Q: What surface does this nanobody cover on its target, a ProQ/FINO family protein from Arsenophonus?

Target: LESPKPLKVGIGKDIRKMIAEKGLDIPNSQISTGLMAYTQTEAYQKSLVEFSSRFNLDGLVDGEVTDKQRERAKKKLDELQASK

Starting nanobody: QVQLVESGGGSVQAGGSLRLSCAASGRVSSILLMAWFRQAPGKERENVAVILLLINFPYYAESVKGRFTISRDNAKNTVYLQMNSLKPEDTAVYYCAALRYGSYYSSGRYGFDYWGQGTQVTVSS

Computed backbone of the complex, before any changes:
């Protein structure tokens, strides 16, 4: 929770199912926007470089971080830390 | 295996502010989502705000959007509800609730795993 881990590809669908089952009236578009914002954080991008596995809503391994995805994350981190 | 304790309730005049706290203890690492609910006399319990801890996503009911802010302090395992511009219709017992990993597919409206005891908020005109 304090240290992000890579999320399962498609986890947004799982989140929407959970929200609906619990009777919460959160629009799907807001869930998608929130997930996008979260995955763009420096902390999340660092997790894509550090981990080989992705994790689902049960906290279990569910997928992997590909080499292409990791390289994209490294480039993003470099851009975030580019000199002022 | 998680205990939730609310605090910060009280009485305030319309337009005032209050900050509610929900301290979580026990197996707090198993918590996926935390929420605030409220129940006014003679009304059904309603969701006020949600924070999906996994992605740090806050959501607010339309009636409180722009006035209430949910936030968290990871070091204290505490979630807050900052309530500004309070109105008499915000008068209710406010409950903190938590949902753990792995229970999200269980059926039932508002089927949260853990609930606090509730704290009274009274807003006078």
């Amino acid at each position: 929770l304090e240290s992000p881990k890579p999320l399962k590809v498609g986890i947004g669908k799982d989140i929407r199912k959970m929200i609906a089952e619990k009777g919460l009236d959160i629009p799907n578009s807001q869930i998608s926007t929130g997930l996008m914002a979260y995955t763009q954080t420096e902390a999340y991008q660092k997790s894509l470089v550090e981990f080989s596995s992705r994790f689902n809503l049960d906290g279990l391994v569910d997928g992997e971080v590909t080499d292409k995805q990791r390289e994209r994350a490294k480039k993003k981190l470099d851009e975030l830390q580019a000199s002022k | 295996q998680v205990q939730l304790v609310e605090s910060g309730g009280g009485s305030v005049q319309a337009g005032g502010s209050l900050r509610l706290s929900c301290a979580a203890s026990g197996r707090v690492s198993s918590i996926l989502l935390m929420a605030w609910f409220r129940q006014a006399p003679g009304k059904e319990r309603e969701n006020v705000a949600v924070i999906l801890l996994l992605i740090n996503f806050p959501y607010y009911a339309e009636s409180v959007k722009g006035r209430f802010t949910i936030s968290r302090d990871n070091a204290k395992n505490t979630v807050y509800l900052q309530m500004n511009s309070l109105k008499p219709e915000d008068t209710a017992v406010y409950y903190c609730a938590a949902l753990r990993y792995g229970s999200y597919y269980s059926s039932g409206r508002y089927g949260f795993d853990y609930w606090g005891q509730g704290t009274q908020v009274t807003v006078s005109s």

A: It covers a largely hydrophobic patch, including target Ile15, Met18 and Leu35 on helices and Leu24, Ile26 and Leu57 in loops, alongside charged Lys22 and Asp58. The binder's CDR2 and CDR3 loops make most of the contact. Numbering is sequential along each chain, not by an antibody scheme. All structures and outcomes here are computed, not measured.

Q: What do the binder mutations Leu54Asp, Ile55Val and Tyr104Trp do?

A: This variant is predicted to bind far worse than the start, with no reliable pose. Leu54 lay against target Leu7, Ile55 against target Leu35 and Tyr38, and Tyr104 against target Met18 and Leu57. Aspartate may suit that greasy surface poorly.

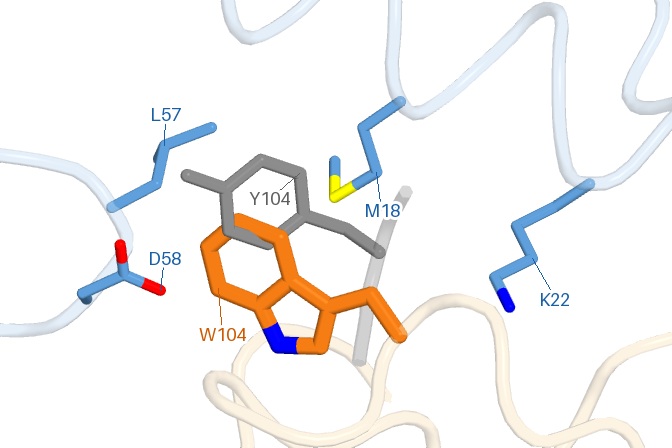
Tyr104Trp overlaid on the earlier pose near target Met18 and Leu57, with the old side chain gray, the new orange and target residues blue. Throughout, dashed lines are the polar contacts of just the one model drawn; a bond that most other predictions lack is treated as absent in the text.

Q: And Tyr101Lys, Tyr105Arg and Ser106Arg, all in CDR3?

A: The variant is expected to be a stronger binder and becomes the incumbent. Lys101 keeps tyrosine's contact with target Asp58 but not Leu57. Position 105 leaves target Lys17 for a salt bridge with Asp58, while 106 now hydrogen-bonds to target Lys22 through its backbone. Positive charge near the aspartate plausibly helps.

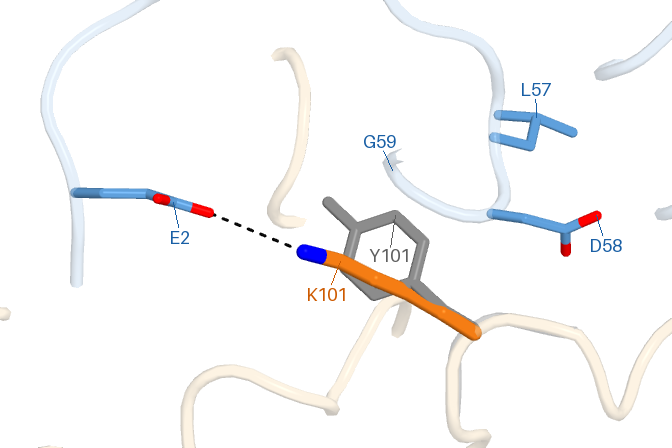
Tyr101Lys beside target Leu57 and Asp58.

Q: How about Leu52Val, Leu53Tyr and Tyr104Arg?

A: Predicted binding is far worse, and the pose shifts. Val52 loses leucine's contact with target Ile15, and Tyr53 finds no steady partner. Arg104 only grazes target Lys22, where tyrosine met Met18, Leu57 and Asp58. Lost hydrophobic packing is a likely cost.

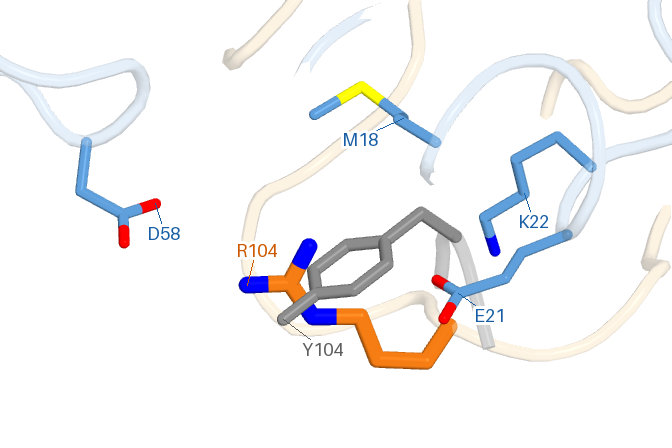
Tyr104Arg near target Met18, Lys22 and Asp58, with the old binder overlaid on the new pose.

Q: What about Leu33Lys, Ser103Thr and Arg109Lys?

A: By the model, this variant is much less likely to bind, and its placement is uncertain. Ser103 and Arg109 only brushed the target, but CDR1's Leu33 rested on target Met18. Lysine there may bring an unwelcome charge close to target Lys22.

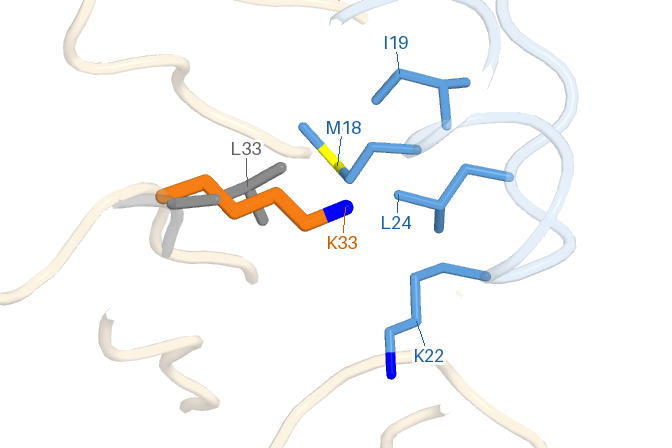
Leu33Lys overlaid on the earlier pose near target Met18 and Lys22.

Q: Leu52Met, Phe57Glu and Arg106Trp?

A: A much weaker binder is expected. Met52 keeps target Ile15 and adds Met18, but Glu57 retains only Gly34 of the ring's target partners, losing Ile26, Gln30 and Ile31. Trp106 drops the backbone bond to target Lys22. Glutamate is probably a poor cover for those isoleucines.

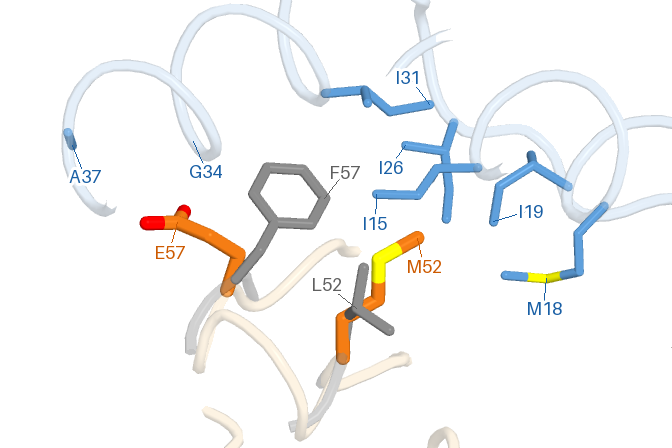
Phe57Glu and Leu52Met among target Ile15, Met18, Ile26 and Ile31.

Q: What happens with Asn56Asp, Pro58Ile and Leu99Glu?

A: This variant is predicted to bind better and takes over as incumbent. Leu99 touched target Met18 and Lys22; Glu99 gives up the methionine but forms a salt bridge with the lysine. That pairing is the likeliest gain, since Asp56 only skims target Leu1 and position 58 still lacks steady contact.

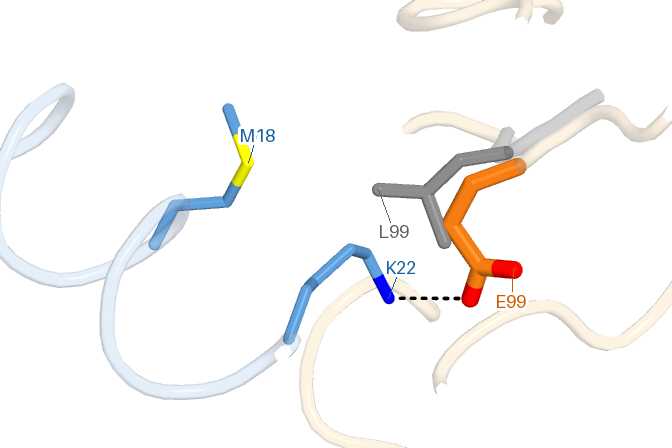
Leu99Glu beside target Met18 and Lys22.

Q: And Val50Leu, Leu54Met, Lys101Met and Phe112Glu?

A: The variant is expected to be a far weaker binder. Met54 adds target Leu57 and Met101 stays on target Asp58, but Leu50 loses valine's close fit to target Leu24 and Ile26. Glu112 trades packing on Leu24 for a salt bridge to target Lys22, while binder Glu99 and Gly111 lose contacts with that lysine. The bridge seemingly cannot offset these losses.

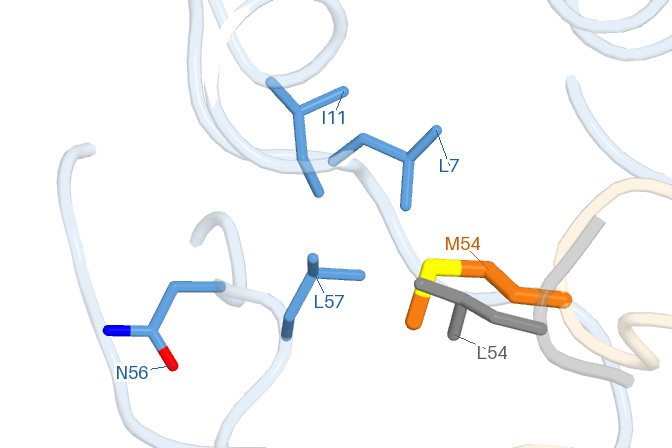
Leu54Met near target Leu7, Ile11 and Leu57.

Q: What if Val50Leu comes with Tyr59Asn and Tyr104Leu?

A: Binding is far less likely, by the model, and no trustworthy pose emerges. Besides Val50's packing, this puts at risk Tyr59's hydrogen bond to the target Asp25 backbone and Tyr104's contacts with target Met18, Leu57 and Asp58. Smaller side chains may not reach those partners.

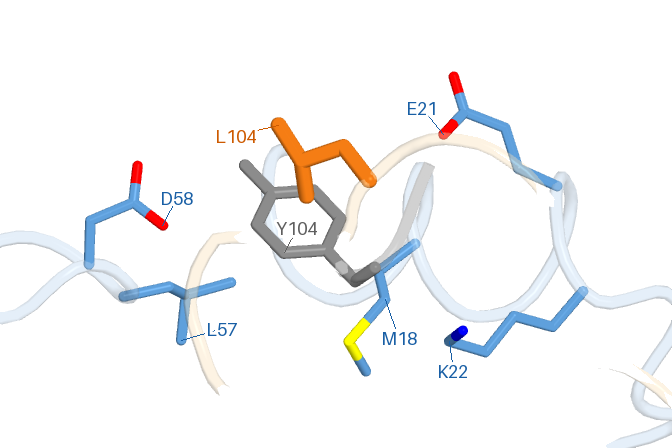
Tyr104Leu near target Met18, Leu57 and Asp58.

Q: Leu32Phe, Leu33Asn, Phe57Trp and Gly102Ala?

A: The variant is predicted to bind much worse, without a dependable pose. Both leucines touched the target lightly, Phe57 fitted against target Ile26, Gln30 and Ile31, and Gly102's backbone bonded to target Asp58. Added bulk could disturb either fit.

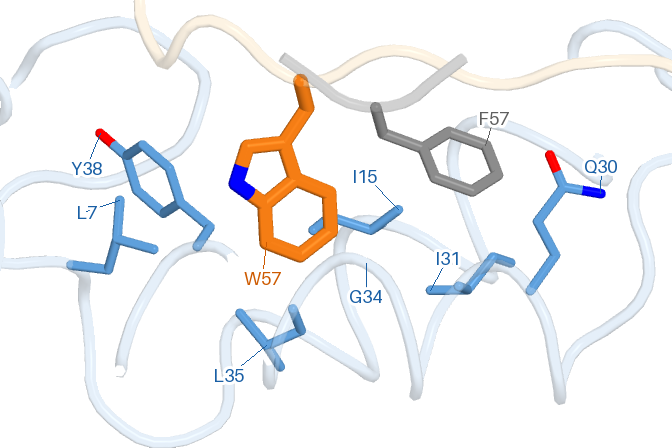
Phe57Trp near target Gln30, Ile31 and Gly34.

Q: How do Val50Trp, Leu54Phe and Gly111Tyr fare?

A: Together they are expected to make a much weaker binder. Trp50 adds target Ile19, Phe54 adds target Ile11 and Leu57, and Tyr111 keeps the backbone bond to target Lys22. However, Trp50 bonds to the target Asp25 backbone while Tyr59 loses that bond, and binder Tyr104 leaves target Met18 and Leu57. The larger rings may displace useful contacts.

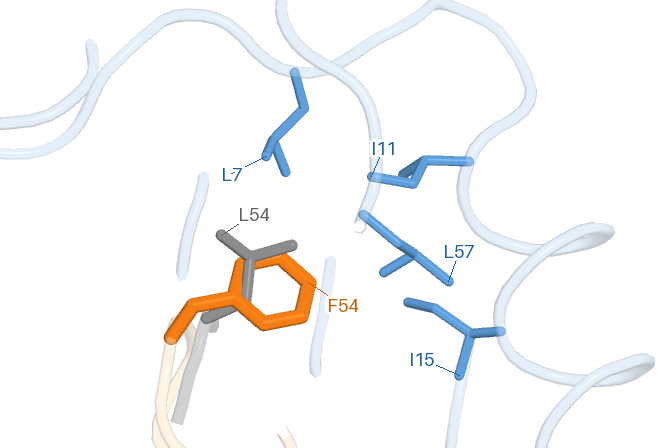
Leu54Phe among target Leu7, Ile11 and Leu57.

Q: What about Leu52Arg, Asp56Lys and Phe57Arg?

A: The model finds this variant far less likely to bind and cannot place it with confidence. Asp56 was peripheral, but Leu52 covered target Ile15, and Phe57 target Ile26 and Ile31. Arginines there would probably bury unpaired charges.

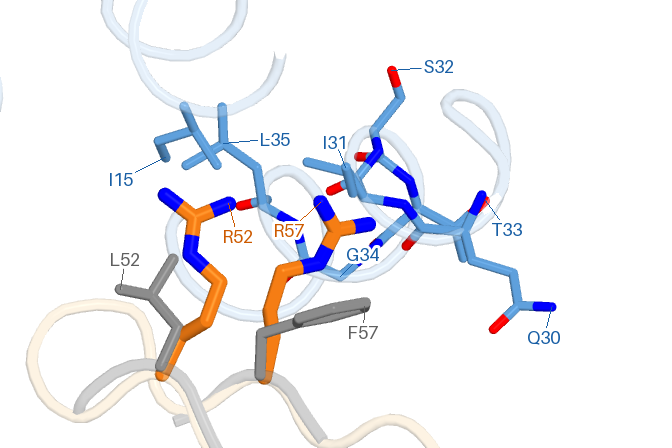
Phe57Arg and Leu52Arg overlaid on the earlier pose near target Ile15 and Ile31.

Q: And Leu52Ile, Asp56His, Glu99Lys and Arg105Thr?

A: Predicted binding is far worse, with no settled pose. Asp56 and Arg105 make only glancing contact in the incumbent, and isoleucine reshapes the side chain facing target Ile15. The clearest suspect is Lys99, which replaces the salt-bridge partner of target Lys22 with a like charge.

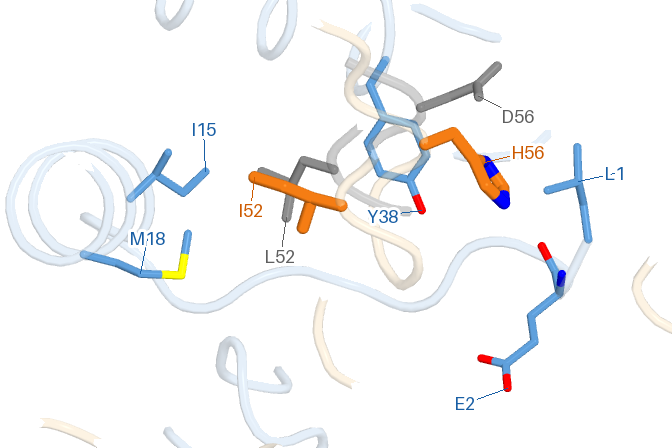
Leu52Ile and Asp56His near target Leu1, Ile15 and Met18.

Q: What do Ser30Thr, Met34Val, Ser107Pro and Gly111Asn do?

A: This variant is more likely to bind, by the model, and becomes the incumbent. Positions 30 and 34 still have no steady contact, and Asn111 keeps glycine's backbone bond to target Lys22. Pro107 newly rests on target Glu21, while binder Arg106 and Gly108 gain backbone bonds to Lys22 and Glu21, respectively. Proline may steady the loop, though its effect is not isolated.

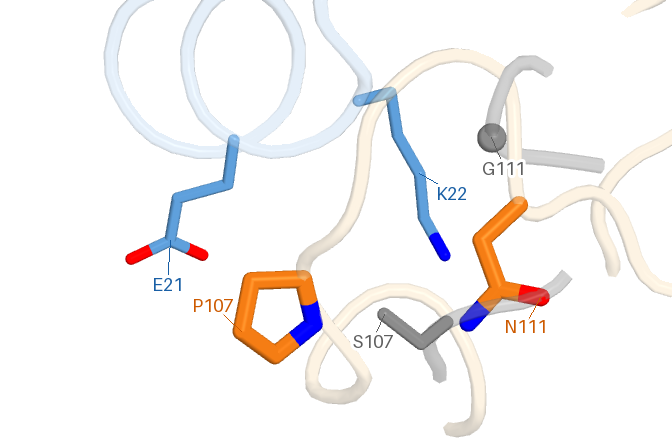
Gly111Asn and Ser107Pro beside target Glu21 and Lys22.

Q: Ile55Thr, Tyr59Ile, Lys101Arg and Asn111His?

A: A far weaker binder is expected, and its pose is unreliable. Threonine offers less hydrophobic surface to target Leu35 and Tyr38, and isoleucine lacks tyrosine's hydroxyl for bonding to target Asp25. Either could matter, as could disturbing Lys101 at target Asp58 or Asn111 at target Lys22.

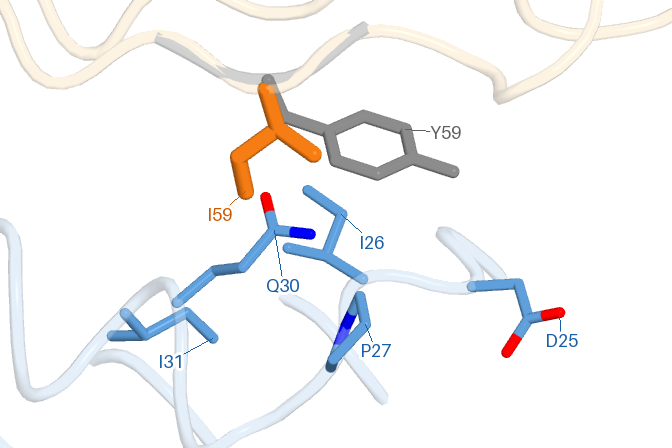
Tyr59Ile overlaid on the earlier pose near target Asp25, Ile26 and Pro27.

Q: How about Ile55Tyr, Tyr110Ser and Phe112Asp?

A: The variant is predicted to bind far worse, in a shifted pose. Tyr55 leaves target Leu35 and reaches Leu7, Asn56 and Leu57. Ser110 loses the backbone bond to target Lys22, and neither it nor Asp112 covers target Leu24 as the rings did, which is probably costly.

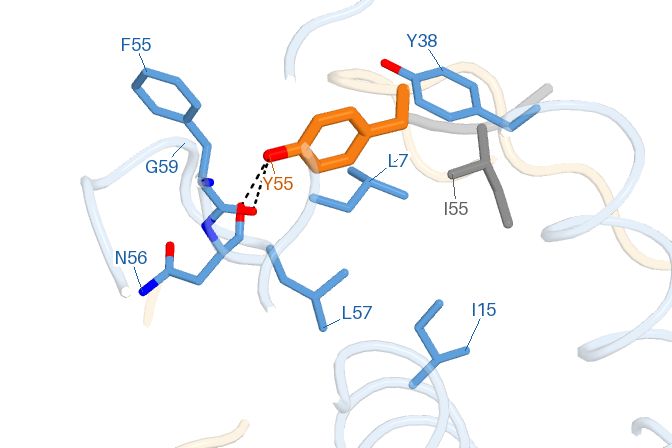
Ile55Tyr near target Leu7, Tyr38 and Leu57.

Q: And Phe57Tyr, Tyr104Asn and Tyr110Ile?

A: Binding is much less likely, by the model. Tyr57 gains a hydrogen bond to target Gln30 but leaves Ile31, and position 104 has no steady contact before or after. Ile110 loses target Leu24 and the backbone bond to Lys22, a bond binder Arg106 also loses. CDR3's hold appears to loosen.

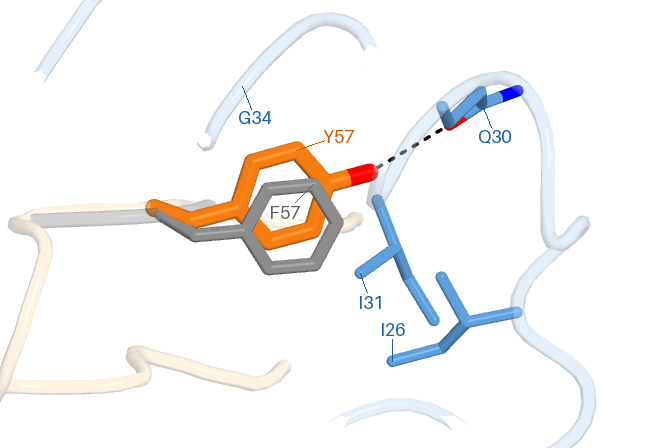
Phe57Tyr beside target Ile26, Gln30 and Ile31.

Q: What about Leu33Ile, Pro107Leu and Arg109Leu?

A: This variant is expected to be a weaker binder. Ile33 sits closer against target Met18, Leu107 still touches target Glu21, and position 109 remains marginal. But the backbone bonds from binder Arg106 and Gly108 disappear, consistent with proline shaping the loop.

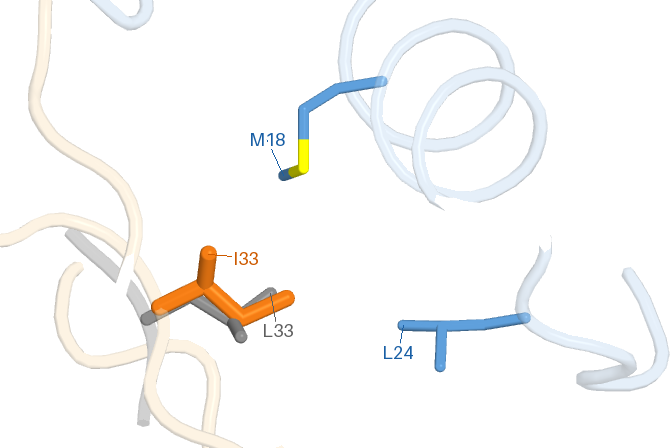
Leu33Ile near target Met18 and Leu24.

Q: Which design comes out best?

A: The incumbent, predicted to bind far better than the start, with a confidently modelled interface. It carries Tyr101Lys, Tyr105Arg and Ser106Arg; Asn56Asp, Pro58Ile and Leu99Glu; and Ser30Thr, Met34Val, Ser107Pro and Gly111Asn.

Final nanobody: QVQLVESGGGSVQAGGSLRLSCAASGRVSTILLVAWFRQAPGKERENVAVILLLIDFIYYAESVKGRFTISRDNAKNTVYLQMNSLKPEDTAVYYCAAERKGSYRRPGRYNFDYWGQGTQVTVSS

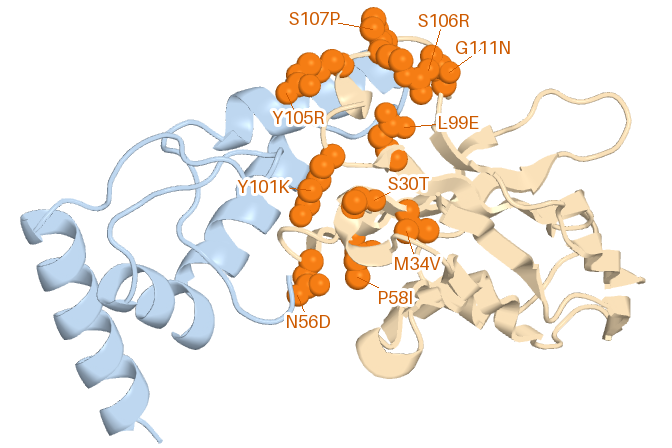
The final complex, with the target pale blue, the binder pale orange and side chains that differ from the start as orange spheres.

Q: So what does this target want from a binder?

A: Mutations came in groups, so each position's role is an inference. The predictions favor keeping CDR2's hydrophobic face: Val50 on target Leu24, Leu52 on target Ile15, Leu54 on target Leu7, Ile55 on target Leu35, Phe57 on target Ile26 and Ile31, and Tyr59 bonded to the target Asp25 backbone.

In CDR3 they favor complementary charges, with Glu99 facing target Lys22, and Lys101 and Arg105 near target Asp58. They also favor Pro107 in a loop whose backbone bonds to target Glu21 and Lys22, and aromatic Tyr110 and Phe112 over target Leu24. They disfavor charges on the hydrophobic patch, extra bulk in CDR2, and new contacts gained at the expense of those backbone bonds.